Designing a minibinder for a Mammaliicoccus GNAT family N-acetyltransferase

The target is a GNAT family N-acetyltransferase from Mammaliicoccus.

Target sequence: MIEFKQIRDESTLYEISQMAAAYFKREDQSTKVAESLEFEAIKRSLAYEESVVFGALDNQKCIGFIWAKFDNKDNEVKVYNLFVSESYRNNKIAAKLKKKLETWAIDKGASSIVSTVHAQNKSMLHINESMGYETEKYIMRKHLF

Starting minibinder: NDDDSDEEIKLIKIIREIIKRIIQILDNSDGDDEDDIELIFYLLEDIVDILQGRDPDEKRPFNRVRLD

This is the structural model for those sequences.
Amino acid sequence: MIEFKQIRDESTLYEISQMAAAYFKREDQSTKVAESLEFEAIKRSLAYEESVVFGALDNQKCIGFIWAKFDNKDNEVKVYNLFVSESYRNNKIAAKLKKKLETWAIDKGASSIVSTVHAQNKSMLHINESMGYETEKYIMRKHLF
Amino acid sequence: NDDDSDEEIKLIKIIREIIKRIIQILDNSDGDDEDDIELIFYLLEDIVDILQGRDPDEKRPFNRVRLD
């Protein structure tokens, strides 16, 4: 049974940071450095910003998470990271994490949730559309070589 | 003005926490650990980003890949 909850404990936050580093680090970064940077960033955000982390736990092991921040100047919640372990994909984990965030955003009084999605991530685009997200803009590139 | 002051206080606290982490690394380092030097470099980049009004959590490239 997968449990969905807000994550505050350092042990689970470090586990989340390891997942984020594995999938988002730069090619020229040490894995240990990337893990530490992710951990420091998420801890500082939770301590000093209006932000939240929700995790999906399978027998107390974190297999997915969402990290978001509320920006009261623009009255919006911005998604900074969303990840689900590959073996748990297609189990609606991402949608359930986004639903938890939606409830948190409503409680904060946010008027919108903003998420940047890579154009090739068709499954996340589909999930977003089914949940009522609308495309705001495109970033387009022409290669000259 | 009070909103601007509150935001400045938050930024100073964040910078202080980054500096504390850098000091901790320096206190525990032999001085030749490449991972420690690399970590300090990126923490200093985070401070520079904050001082220049950028969000260090939105690191370049601008469209950091996100997975479902």

However plausible they seem, the structures and binding effects described here are computed predictions, not measurements.

With R21D+D55L installed, the binder is predicted to be far inferior. In the starting design, binder R21 forms a salt bridge with target E40, while binder D55 pairs with target K69 and hydrogen-bonds to Y80. The mutant cannot be placed reliably, but reversing one charge and deleting the other presumably costs both salt bridges. The starting design stays.

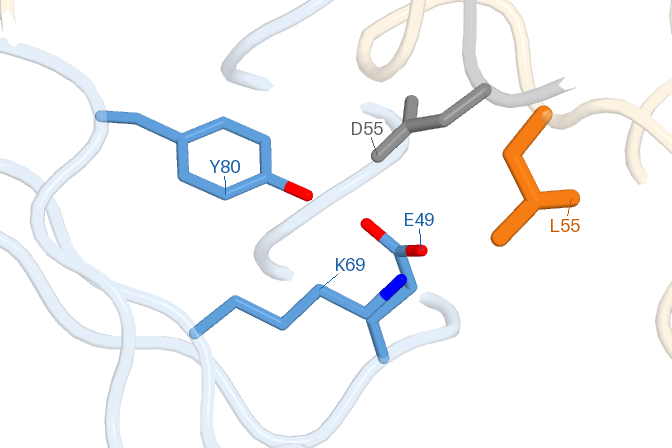
D55L near target E49, K69 and Y80, with the old side chain gray, the new one orange and target residues blue. Only one of the repeated predictions is pictured each time, with dashes for its possible hydrogen bonds; the description keeps to bonds found in a majority of the models.

The expected effect of I14K+I18V+L39P is to weaken binding. Binder I14 and I18 originally rest against target Y48 and R44, respectively, and binder L39 against target V33, S36 and L37. No dependable complex emerges. Proline may distort the binder's second helix, though its effect cannot be separated from the others.

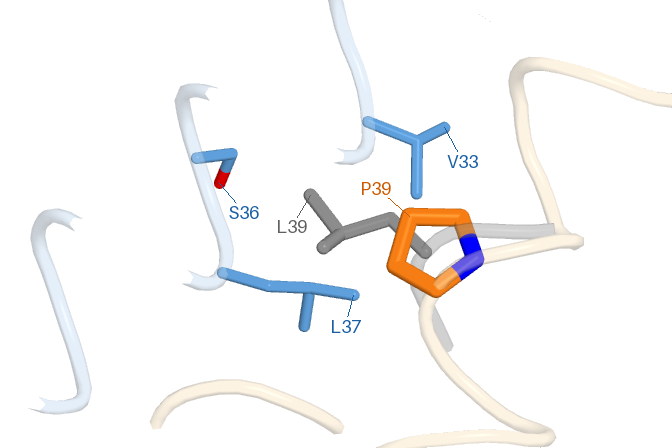
L39P beside target V33, S36 and L37.

With E58Y+L67W, predicted binding suffers. Tyrosine cannot keep the salt bridge from binder E58 to target K78, and tryptophan adds bulk where binder L67 meets target Y23 and F83. Either could be responsible, and the mutant's position on the target is uncertain.

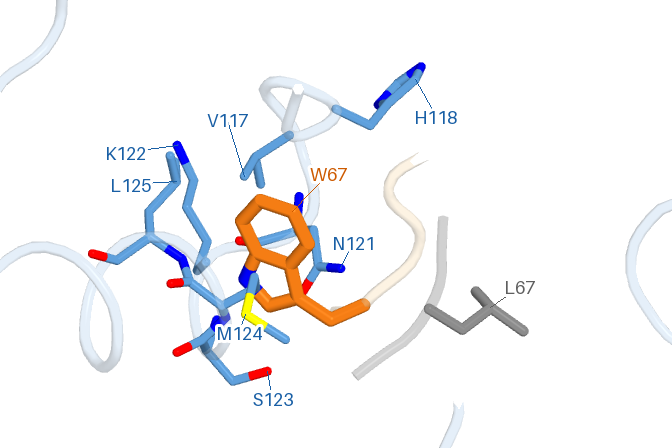
L67W laid onto the earlier design's pose, near target V117, H118, N121 and M124.

With D3E+E17D+L67D, the binder's modelled hold tightens. Binder residue 3 makes no lasting contact in either form, and D17 keeps its predecessor's hydrogen bond and packing with target Y48. Binder residue 67 leaves target Y23 and F83 and merely grazes R89 and S123. Elsewhere, binder R60 gains a salt bridge to target E38, and binder I14 reaches target R44. The substituted residues' own contacts do not explain the gain. All three carry forward.

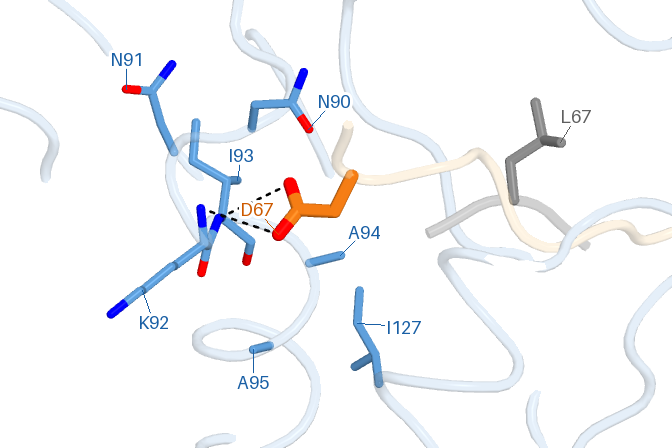
L67D, with the old binder laid onto the new pose, near target N90, A94 and I127.

The predicted result of L39Y+L43K is poorer binding than in the best design so far. Binder Y39 keeps leucine's contacts and adds a hydrogen bond to target E40. Binder K43 trades packing against target L37 for a salt bridge to E40, but sits near the target's positive R44. That repulsion, with packing lost at binder D17, I18 and Y42, may outweigh the new polar bonds.

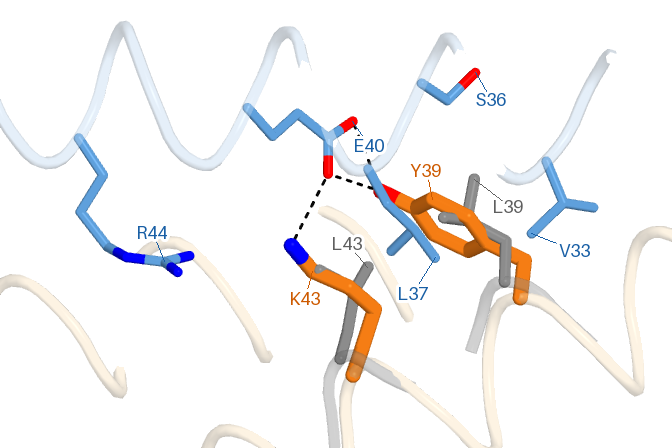
L39Y+L43K against target V33, S36, L37, E40 and R44.

Installing K13Q+I18R+D68S is expected to give a far inferior binder. Beforehand, binder K13 lies against target Y48 and binder I18 against target R44, while binder D68 hardly engages. The mutant has no trustworthy placement, but putting an arginine beside target R44 is a plausible source of repulsion.

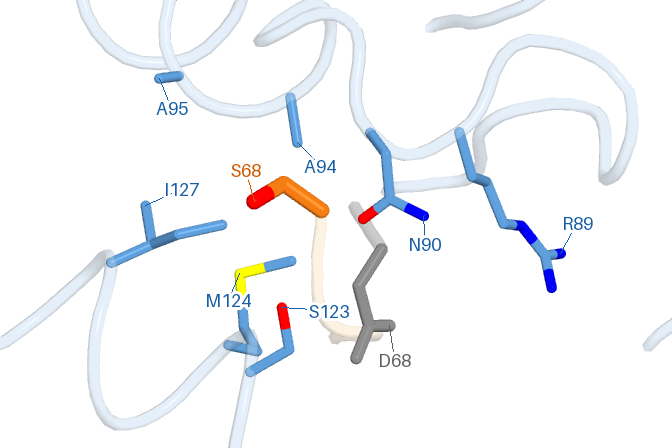
D68S laid onto the earlier design's pose, near target R89, N90 and S123.

D35Q+F62H+D68Q leaves computed binding about as it is. Binder residue 35 loses its hydrogen bond to target S30, while binder E38 gains one. Binder residue 62 moves from target Y80 to a hydrogen bond with H118, and residue 68 stays peripheral. These exchanges may cancel, and none is kept.

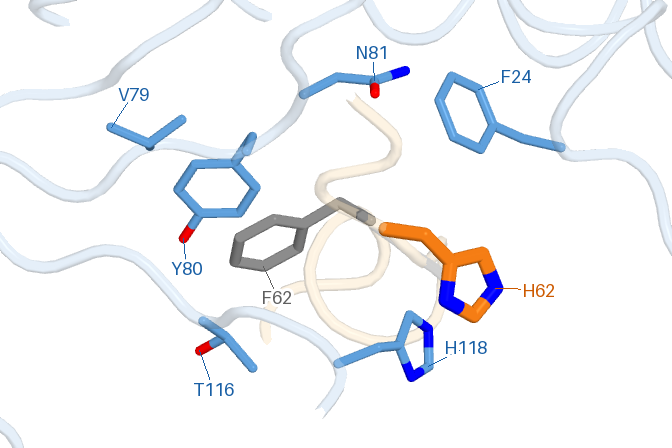
F62H among target F24, Y80, T116 and H118.

With P61A+D68N, predicted binding improves. Binder P61 only brushes target F24, whereas A61 settles against target Y80. Binder N68 has no steady contact, and binder R60 loses its salt bridge to target E38. Alanine may suit the third helix better than proline, but neither substitution is tested alone. Both join the best design so far.

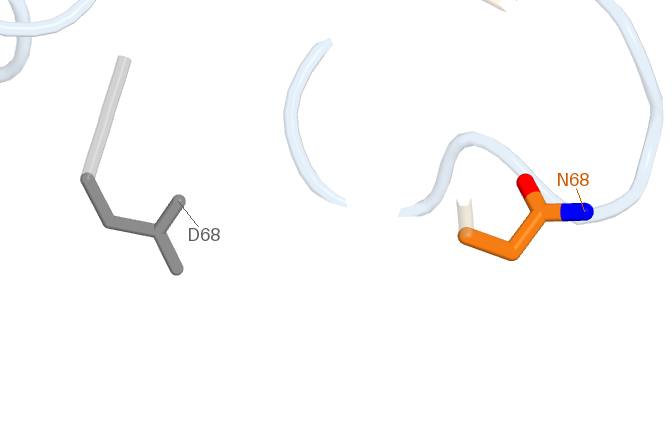
D68N, with the old binder laid onto the new pose and no target residue close enough to draw.

With D35N+D57S, the modelled hold loosens. Binder D57 forms a salt bridge with target K69 and lies against W67, K69 and Y80; serine offers only a hydrogen bond to K69 and contact with Y80. Binder N35 loses the hydrogen bond to target S30. Since the earlier Q35 mutant loses that bond without a net penalty, D57S is the likelier cause.

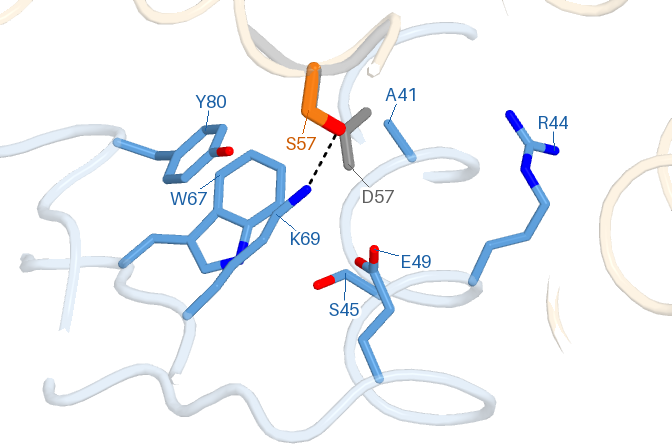
D57S near target E49, W67, K69 and Y80.

For L43F+V65G+R66T, the prediction is improved binding. Binder F43 retains contact with target L37 and extends to E40. Binder V65 and R66 only skim target Y23 and F24. In the mutant, G65 lies near target T116 and H118, while T66 nestles against target V79 and Y80 and forms backbone-to-backbone hydrogen bonds with L82 and T116. Flexible glycine may let the tail turn, and threonine favors the extended shape such bonding needs. The three are carried forward together.

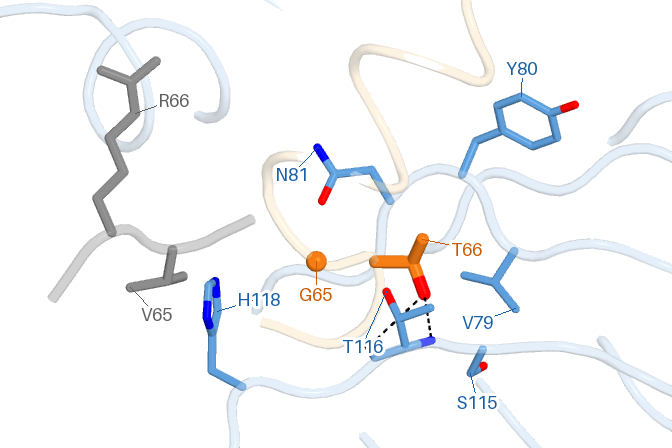
V65G+R66T, with the old binder laid onto the new pose, near target V79, Y80, T116 and H118.

Carrying I14D+D67Y, the binder is predicted to be far inferior. In the best design so far, binder D67 now sits against target L82, V117 and M124, pairs with K98, and hydrogen-bonds to S115, N128 and the T116 backbone. Tyrosine, large and uncharged, moves toward target Y23, F24, F83 and R89 instead. Binder D14 replaces packing against target R44 with a salt bridge, while binder D57 loses its own bridge to that arginine. Losing the D67 network probably matters, though both substitutions may contribute.

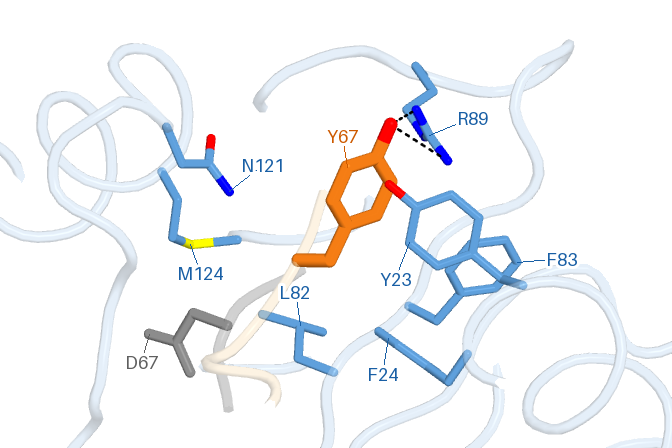
D67Y among target Y23, F24, L82, F83, R89 and M124.

I14L+E38D+F43M is expected to leave binding much the same. Binder L14 touches target R44 and Y48, as isoleucine does. The shorter binder D38 loses the salt bridge to target R26, and binder M43 keeps target E40 but not L37. Those contacts appear dispensable, unless L14 compensates. The mutant is set aside.

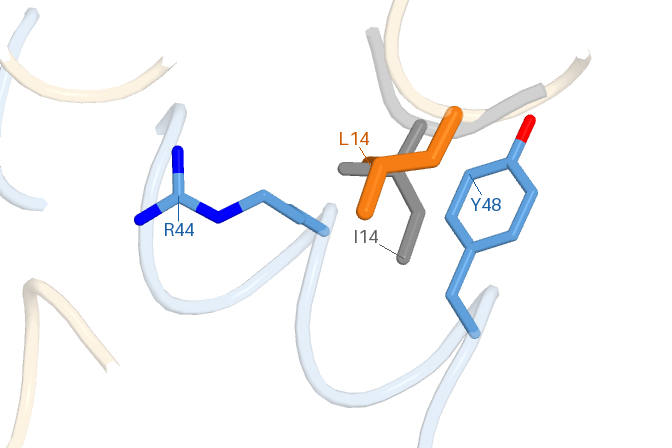
I14L beside target R44 and Y48.

With D57P+T66S+D67G, predicted binding suffers badly. Binder P57 gives up salt bridges to target R44 and K69. Binder S66 still bonds to target T116 but, lacking threonine's methyl group, no longer rests against V79 and Y80. Binder G67 has no side chain to offer target K98, S115 or N128. Each loss could contribute.

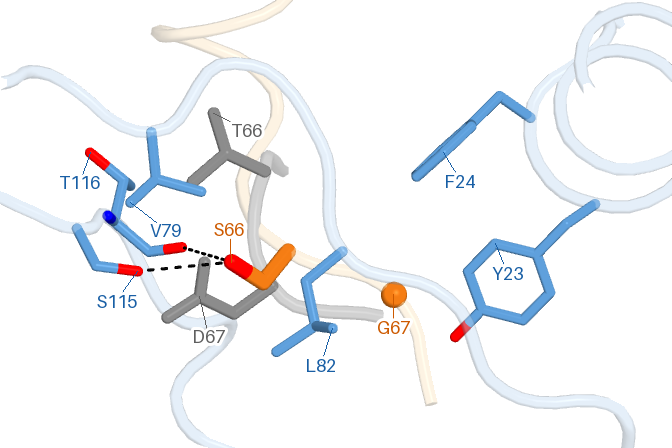
T66S+D67G, with the old binder laid onto the new pose, near target V79, L82, S115 and T116.

With I14L+R16I, the computed hold tightens. Binder L14 again covers target R44 and Y48, while residue 16 goes from grazing target Y48 to no steady contact. Binder D46 gains packing against target R44, but several interactions disappear, including the hydrogen bond from binder D17 to target Y48. The contacts offer no clear explanation. This mutant becomes the best design so far.

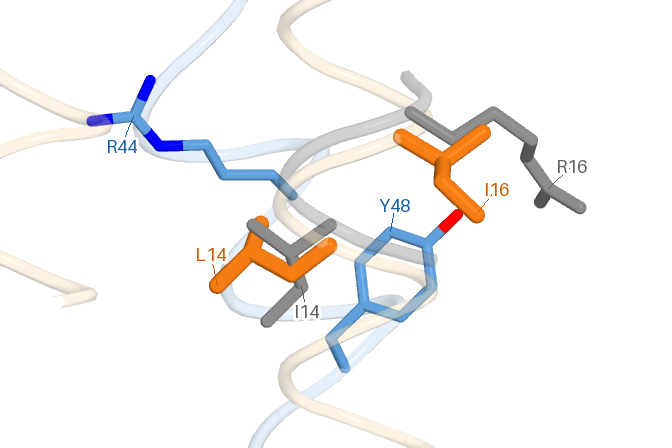
I14L+R16I near target R44 and Y48.

The predicted result of D46F+D55E+R60Q is much poorer binding. Phenylalanine removes the charge that pairs binder D46 with target R44, and glutamate lengthens the side chain that binder D55 fits against target K69 and Y80. These changes may outweigh any relief from removing binder R60's positive charge near target R44, but no reliable complex is available to check.

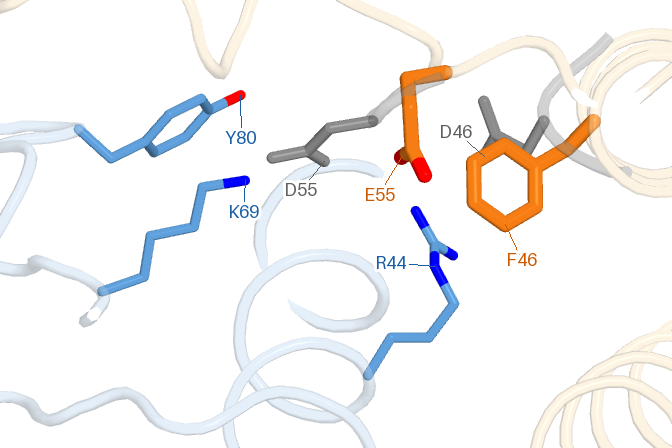
D46F+D55E near target R44, K69 and Y80.

With L11R+F41K+N63E installed, the binder is expected to be roughly equivalent. None of these binder positions makes steady target contact before or after, which probably explains why they accept charged side chains. The substitutions are not retained.

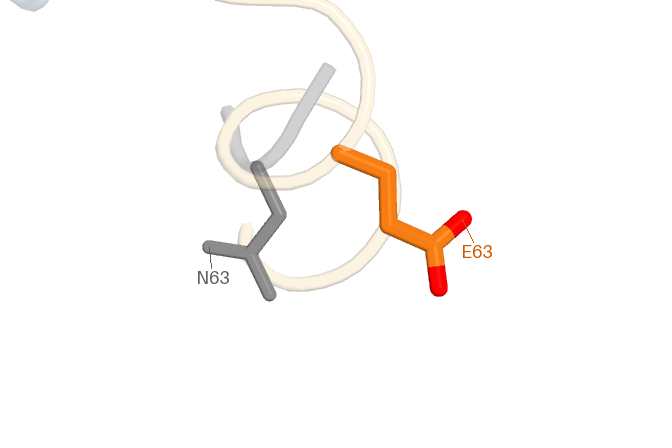
N63E, with no target residue close enough to draw.

The best design overall carries D3E+I14L+R16I+E17D+L43F+P61A+V65G+R66T+L67D+D68N. It is predicted to bind far better than the starting design, and its interface is modelled with confidence.

Final sequence: NDEDSDEEIKLIKLIIDIIKRIIQILDNSDGDDEDDIELIFYFLEDIVDILQGRDPDEKRAFNRGTDN

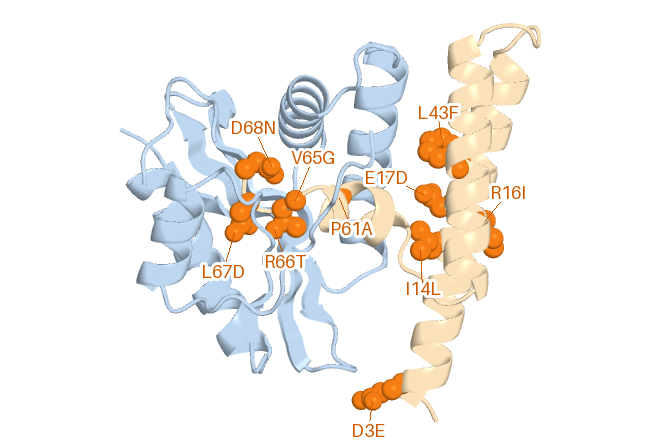
The whole final complex, with the target pale blue, the binder pale orange and side chains that differ from the start as orange spheres.

The predictions favor nonpolar side chains along the target's helical surface from V33 to Y48: leucine or isoleucine at binder position 14, isoleucine at 18, leucine at 39, and phenylalanine or perhaps methionine at 43. They also favor acidic partners for the target's basic residues, with binder D46, D55, D57 and E58 serving target R44, K69 and K78. Nearby, the binder's small A61 and aromatic F62 cover target Y80. In the binder's tail, the preferred arrangement has a flexible G65, T66 bonded to the backbone of target L82 and T116, and D67 engaging target K98, S115 and N128.

Because every mutant combines substitutions, the cautions are inferences. The predictions argue against stripping those acidic groups, placing proline in the contacting helices, putting positive charge near target R44 at binder positions 18 or 43, and installing a bulky aromatic residue at binder position 67.